# Designing a minibinder against a HAD family hydrolase

The target is a HAD family hydrolase: MFNLDSDGVFANWRGYVLEHHLKGMSIEEFHGMPELHRRALMREIYLNDPDLFYKLDPIPEAVKILETVESLGECWAILTSGSEDHFDHDRVVESKKLFFEKHFGVPGHKVIVTTSSAEKATYAEKGRLLVDDYGRNCREWVLKGGTAIYTRTNEPEVDAICRQIRTFAESPLEYSGQILCVQ

The starting binder is: SMKVTKAANYLFVAAKDGEDTSKVAAYLLGELPAMTGEEREEVVAYVREYFSPDDAAKIIARISQ

Structure prediction before any mutation:
């Protein structure tokens, strides 16, 4: 079972937020904010742009990841966290499904949207792969026996990711509890 | 060793994310019992390589109890 993250792998969330809502704020300033302040800011952004997740720019090179998992003939899904800061989870689910249909031709039933990062890790088990740009997601996944490929935000190392997907597919159980693709 | 590689990759990601040193130590305490003395020394070397000197010292002190 292959599980593919959305934001930072297929969808440029950070670029959209900085460009459209936080003009002039650096990445360092955004991540340097106290957590409660940043969450309040994101809640306001989502109130003003409730369909934001549909409006994101795709990361077009990521299509090769889809081609690779499809070529292996095994089950795969998009596995992405919604936002606890968004007032309407169902709207996030719909927006993410529409995004993947529009940009990548992924049918809505292959897009799984969780309410939190913690819920994402409940899908982990031995023999299941996650491709994700967020290190905490990868660490939580492998602590539950899964295998994770850790990739760069917005600039996925597509050839390396695809090579590791094929390596995993040859012997899925041998990589239990491992993070693969580490720079 | 596959056990060492597994731990090293986890440590790399944890260090890059600035993970709490007590959580890193807890992870290692779960992994180290299955390792040889030589494997444990290799893991300690990765802790020193990936973490700041202060963080590495905290992690090593905690796993050495």
């Amino acid at each position: 079972m292959f599980n593919l993250d959305s934001d930072g792998v297929f969808a440029n969330w950070r670029g959209y937020v900085l460009e459209h809502h936080l003009k002039g704020m650096s990445i360092e300033e955004f991540h340097g904010m106290p957590e409660l302040h940043r969450r309040a800011l994101m809640r306001e952004i989502y109130l003003n742009d409730p369909d934001l997740f549909y409006k994101l720019d795709p990361i077009p090179e990521a299509v090769k990841i889809l081609e690779t998992v499809e070529s292996l003939g095994e089950c795969w899904a998009i596995l992405t966290s919604g936002s606890e800061d968004h007032f309407d989870h169902d709207r996030v689910v719909e927006s993410k499904k529409l995004f993947f249909e529009k940009h990548f031709g992924v049918p809505g039933h292959k897009v799984i949207v969780t309410t939190s990062s913690a819920e994402k890790a409940t899908y982990a088990e031995k023999g299941r792969l996650l491709v994700d740009d967020y290190g905490r997601n990868c660490r939580e996944w492998v602590l539950k026996g899964g295998t994770a490929i850790y990739t760069r935000t917005n600039e996925p190392e597509v050839d390396a990711i695809c090579r590791q997907i094929r390596t995993f597919a040859e012997s899925p159980l041998e990589y239990s509890g491992q993070i693969l693709c580490v720079q | 060793s596959m056990k060492v590689t597994k731990a090293a990759n986890y440590l790399f990601v944890a260090a890059k994310d600035g993970e709490d040193t007590s959580k890193v130590a807890a992870y290692l305490l779960g992994e180290l019992p299955a390792m040889t003395g030589e494997e444990r020394e290799e893991v300690v070397a990765y802790v020193r390589e990936y973490f700041s000197p202060d963080d590495a010292a905290k992690i090593i002190a905690r796993i050495s109890q």

All structures and binding outcomes here are computed, not measured.

## Trial 1

Problem: The baseline, the best design so far, is the starting binder. Its loop residue E19 forms a salt bridge with target R139. Is predicted binding enhanced by E19→Q?

Solution: No, it is greatly diminished, and no reliable bound pose emerges. Glutamine is similar in size but neutral, so the lost charge pairing is a likely cause.

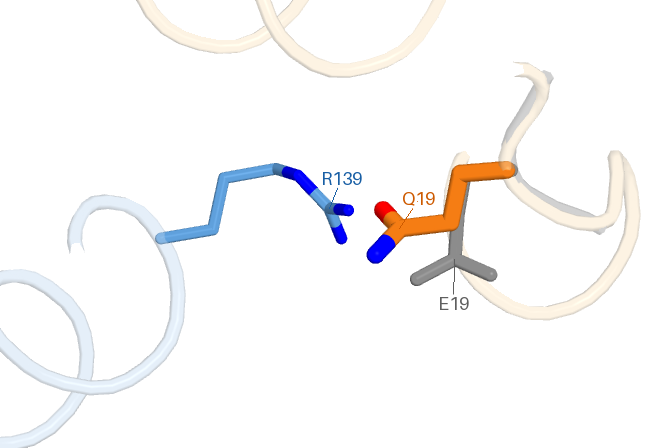
E19→Q overlaid on the baseline pose near target R139, with the old side chain gray, the new one orange and target residues blue. Here and below, any dashes link polar atoms that lie close in one sampled model; the text counts only contacts that most of the models share.

## Trial 2

Problem: Now E19→Q comes with F12→Y and A14→S in the binder's first helix, where F12 grazes target Q183 and A14 grazes target R139. Which is predicted to bind more tightly, variant or baseline?

Solution: Neither; they look about equivalent. Y12 rests on target C181, S14 still grazes R139, and Q19 touches R139 without a salt bridge. The helix changes may compensate, so E19's charge is not indispensable in every setting. The baseline stays.

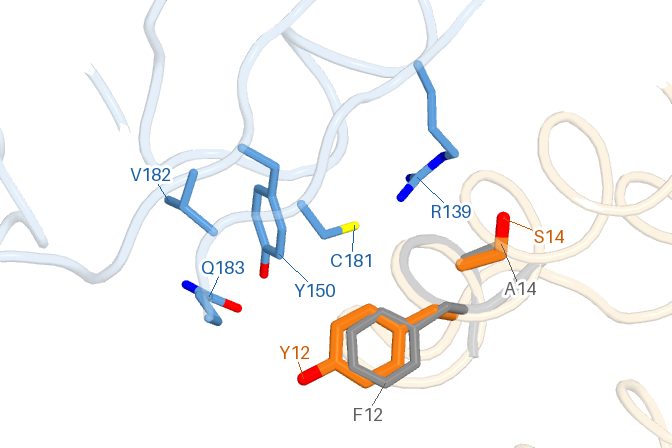
F12→Y and A14→S, with target R139, Y150, C181 and Q183.

## Trial 3

Problem: Binder N9 hydrogen-bonds to the backbone of target I179, V13 nestles among target G135, R139, Y150 and I179, and Y27, in the second helix, lies against target L143. Do N9→S, V13→S and Y27→I together reduce predicted affinity?

Solution: Yes, sharply, leaving no dependable pose. Polar serine may fill V13's niche poorly, but no single change can be blamed.

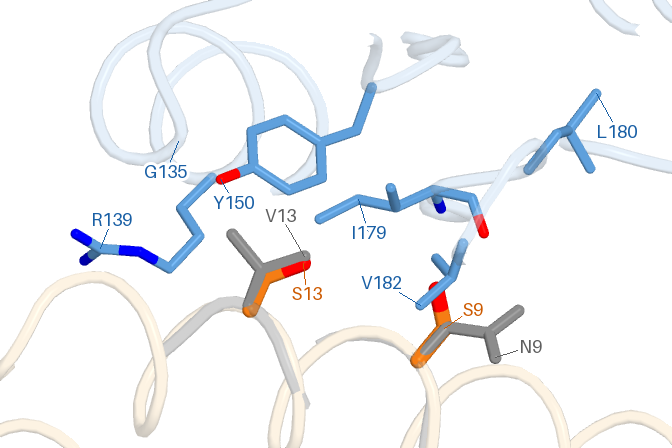
V13→S and N9→S overlaid on the baseline pose, near target G135, R139, Y150 and I179.

## Trial 4

Problem: Would E19→K, at the binder's salt bridge to target R139, help or hurt the predicted interaction?

Solution: Hurt, and badly; the model cannot place the binder with confidence. Lysine probably trades attraction to the arginine for repulsion.

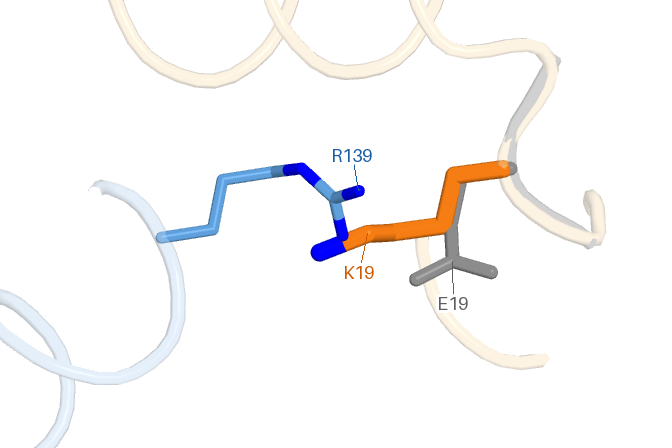
E19→K overlaid on the baseline pose, beside target R139.

## Trial 5

Problem: Binder M2, early in the first helix, has no steady target contact, while F12 and A14 only brush the target. Does combining M2→R, F12→Y and A14→S impair predicted binding?

Solution: No, it improves it, and all three enter the baseline. R2 forms a salt bridge and a backbone hydrogen bond with target E174, Y12 lies against target Y150 and C181, and S14 still brushes target R139. The added contacts plausibly help, though the credit belongs to the group.

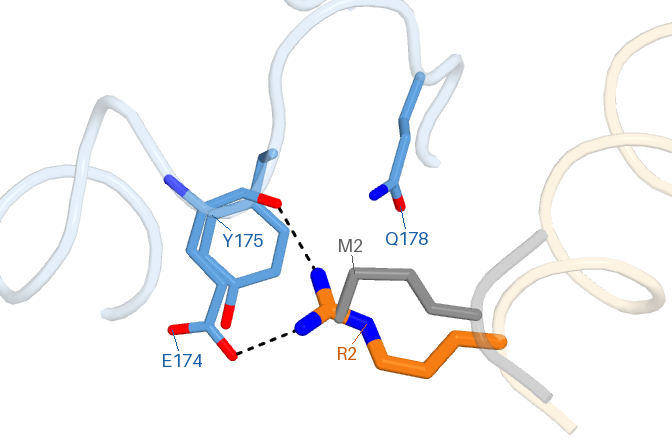
M2→R, with target E174, Y175 and Q178.

## Trial 6

Problem: Binder D17, in the first helix, touches target G135, hydrogen-bonds to the backbone of target R136 and forms a salt bridge with target R139. Is predicted binding enhanced by D17→N?

Solution: No, it falls steeply, with no trustworthy pose. Asparagine keeps roughly the same shape, which suggests that the negative charge matters beside these arginines.

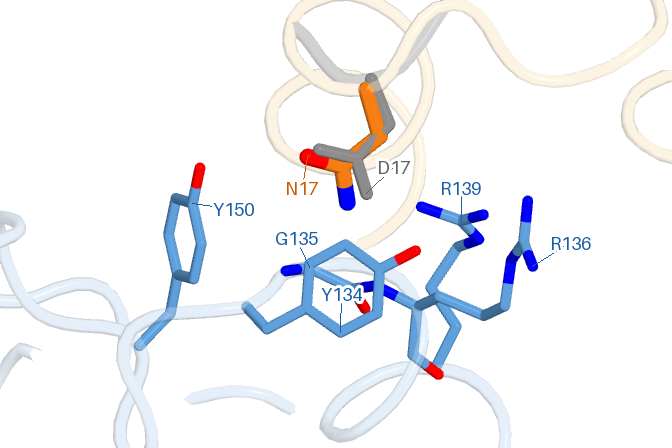
D17→N overlaid on the baseline pose, near target G135, R136 and R139.

## Trial 7

Problem: Binder K16, in the first helix, leans on target Y150. Which is predicted to bind more tightly, the K16→D variant or the baseline?

Solution: The variant, which becomes the baseline. D16 keeps the contact and adds a hydrogen bond to Y150, although binder V13 and D17 lose some packing. A carboxylate is a good acceptor for a tyrosine hydroxyl, and may also suit the nearby target arginines better than lysine does.

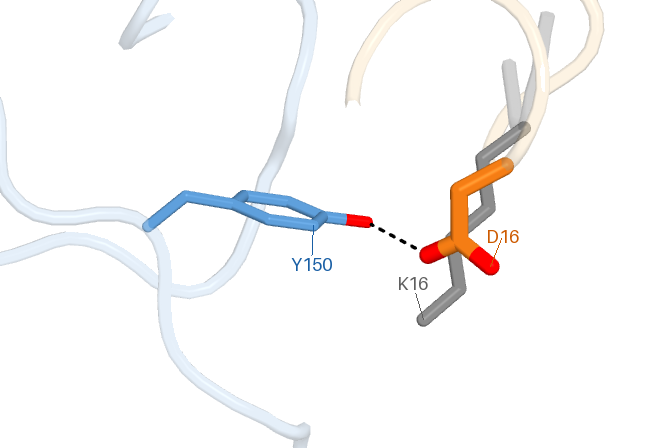
K16→D, beside target Y150.

## Trial 8

Problem: Binder R2 hydrogen-bonds to the backbone of target E174. Does R2→Y reduce predicted affinity?

Solution: No, it leaves it about as is, and the baseline keeps R2. Y2 settles against target Q178 instead. Either this contact replaces the hydrogen bond or neither contributes much.

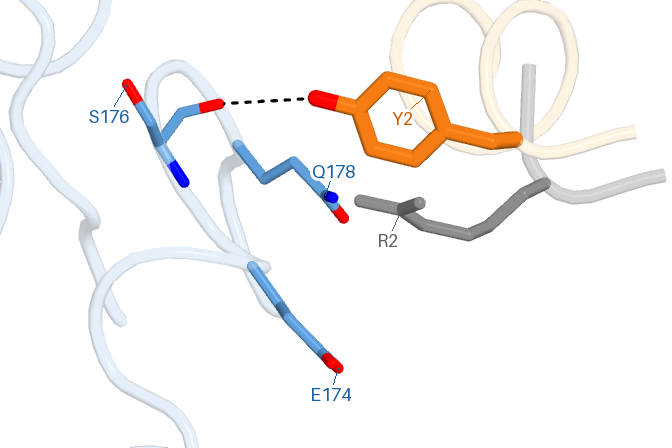
R2→Y, with target E174, S176 and Q178.

## Trial 9

Problem: Binder R2 bonds to target E174, Y12 rests on target C181, and E41, in the third helix, has no steady target contact. Would R2→A, Y12→F and E41→A together help or hurt predicted binding?

Solution: Neither, really, so none is kept. A2 and A41 make no lasting contact, while F12 still covers C181. Both the arginine and the tyrosine's hydroxyl appear dispensable in this combination.

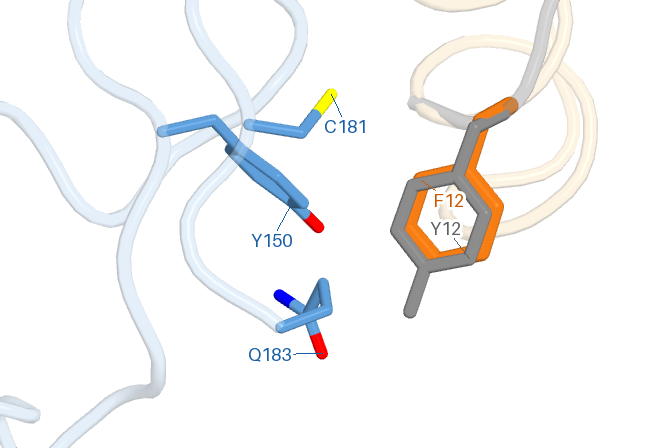
Y12→F, with target Y150, C181 and Q183.

## Trial 10

Problem: Does R2→F, replacing the binder side chain that bonds to target E174's backbone, impair predicted binding?

Solution: No; binding is left essentially intact, and the baseline stands. Like tyrosine, F2 meets target Q178. Position 2 seems to be a tolerant edge of the interface.

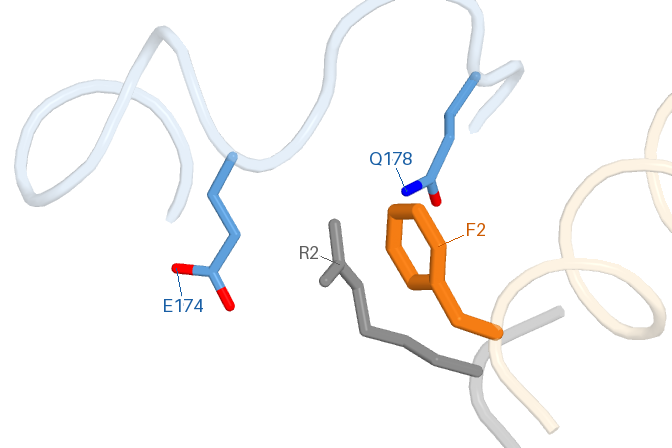
R2→F, with target E174 and Q178.

## Trial 11

Problem: Binder R2 and D16 hydrogen-bond to target E174 and Y150 respectively, and E19 pairs with target R139. Is predicted binding enhanced by R2→Q, D16→H and E19→M together?

Solution: No, it is much diminished, and no credible pose remains. Given position 2's tolerance, losing the acids at 16 and 19 is the likelier cause, though their effects cannot be separated.

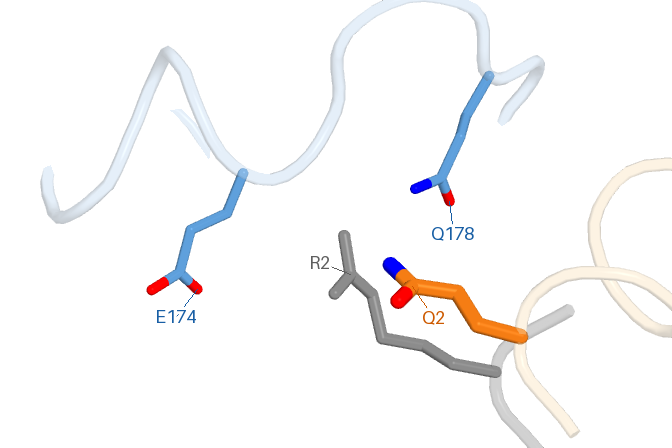
R2→Q, with target E174 and Q178.

## Trial 12

Problem: Binder Y12 sits against target C181. Which is predicted to bind more tightly, the Y12→I variant or the baseline?

Solution: The baseline does. I12 holds no steady contact, and binder D16 stops packing against target Y150. Tyrosine and phenylalanine can both reach C181, so the shorter, branched isoleucine probably lacks the ring's reach and flat face.

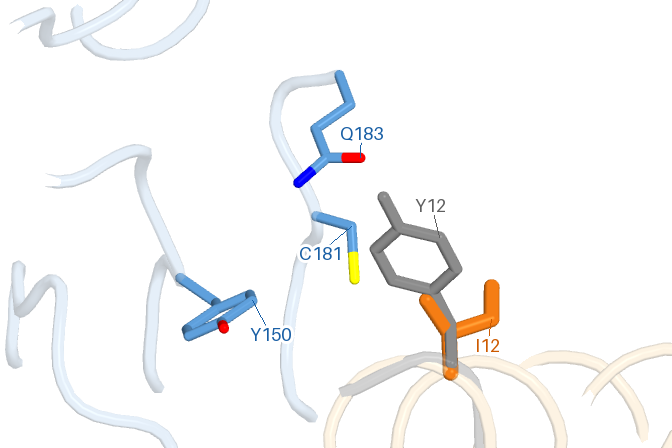
Y12→I, with target Y150, C181 and Q183.

## Trial 13

Problem: Binder K6, in the first helix, lies along target Q178. Does K6→Q reduce predicted affinity?

Solution: Yes, it reduces it, so K6 stays. Yet Q6 touches target G177 and Q178 and gains a hydrogen bond to G177's backbone. The contacts do not explain the decline.

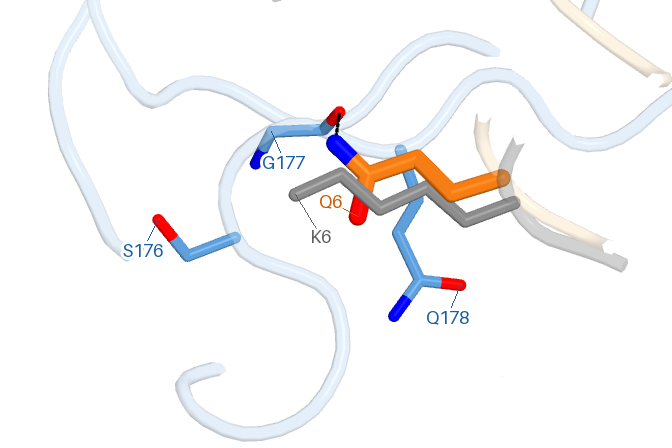
K6→Q, with target S176, G177 and Q178.

## Trial 14

Problem: Binder N9 hydrogen-bonds to the backbone of target I179 and touches target C181. Would N9→G help or hurt the predicted interaction?

Solution: Help, and G9 joins the baseline. It only skims I179, while binder K6 loses contact with target Q178 and binder Y10 with target V142. These losses do not account for a gain. Perhaps removing the side chain lets the helix sit more comfortably against the target strand.

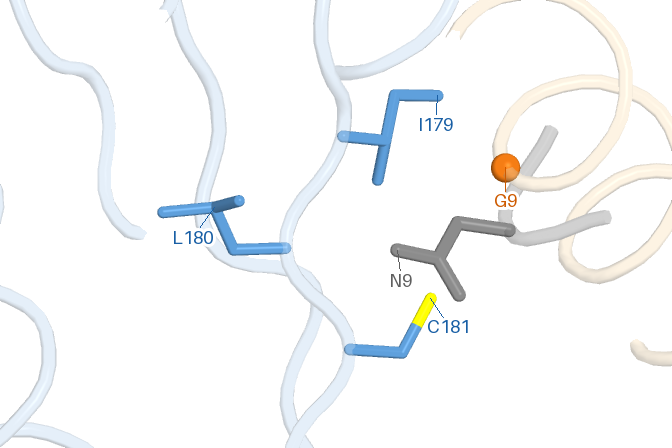
N9→G, with target I179, L180 and C181.

## Trial 15

Problem: Binder D16 touches and hydrogen-bonds to target Y150. Does D16→V impair predicted binding?

Solution: Yes, severely, so D16 is retained. V16 hardly reaches Y150, and the contacts that binder V13 and D17 regain around target R136 and R139 do not compensate. Valine probably offers neither aspartate's hydrogen bond nor the reach of the original lysine.

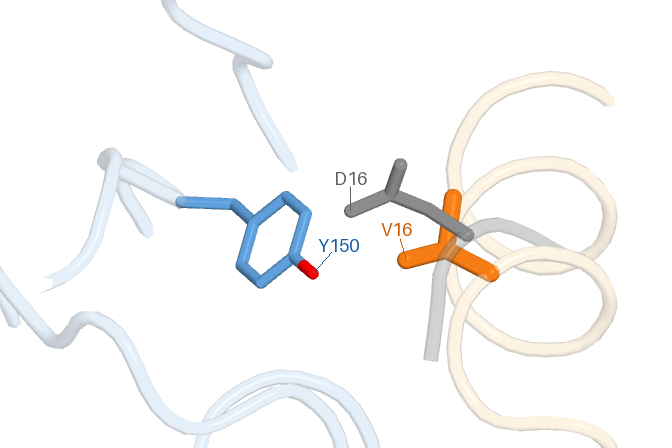
D16→V, beside target Y150.

## The resulting design

The best design carries M2→R, N9→G, F12→Y, A14→S and K16→D. It has a confidently modelled interface and is predicted to bind far better than the start.

Its sequence is: SRKVTKAAGYLYVSADDGEDTSKVAAYLLGELPAMTGEEREEVVAYVREYFSPDDAAKIIARISQ

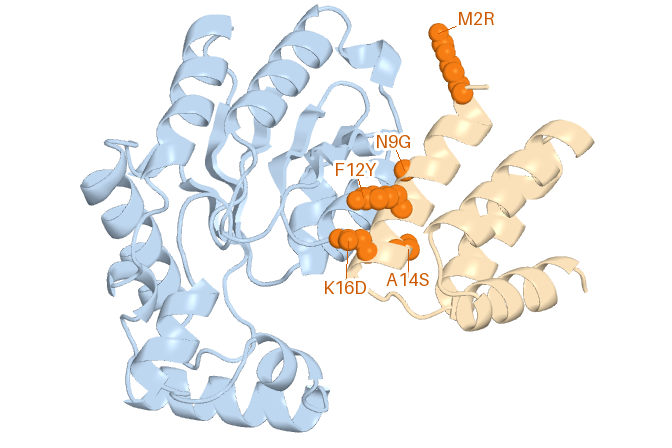
The final complex, with the target pale blue, the binder pale orange and side chains that differ from the start as orange spheres.

## What this target wants

The predictions favor acidic side chains at the end of the binder's first helix and in the following loop: D16 to hydrogen-bond with target Y150, and D17 and E19 to pair with target R139. They also favor an aromatic ring at binder position 12 against target C181, glycine over asparagine at 9, and lysine over glutamine at 6. Position 2 accepts varied side chains.

Binder V13 fits among target G135, Y150 and I179, while binder Y10 and Y27 cover target L143. These look worth preserving, although none is tested alone.

The predictions disfavor neutralizing binder D17, putting a positive charge at 19, and using valine at 16 or isoleucine at 12. Neutralizing E19 is risky too, being tolerated only alongside F12→Y and A14→S.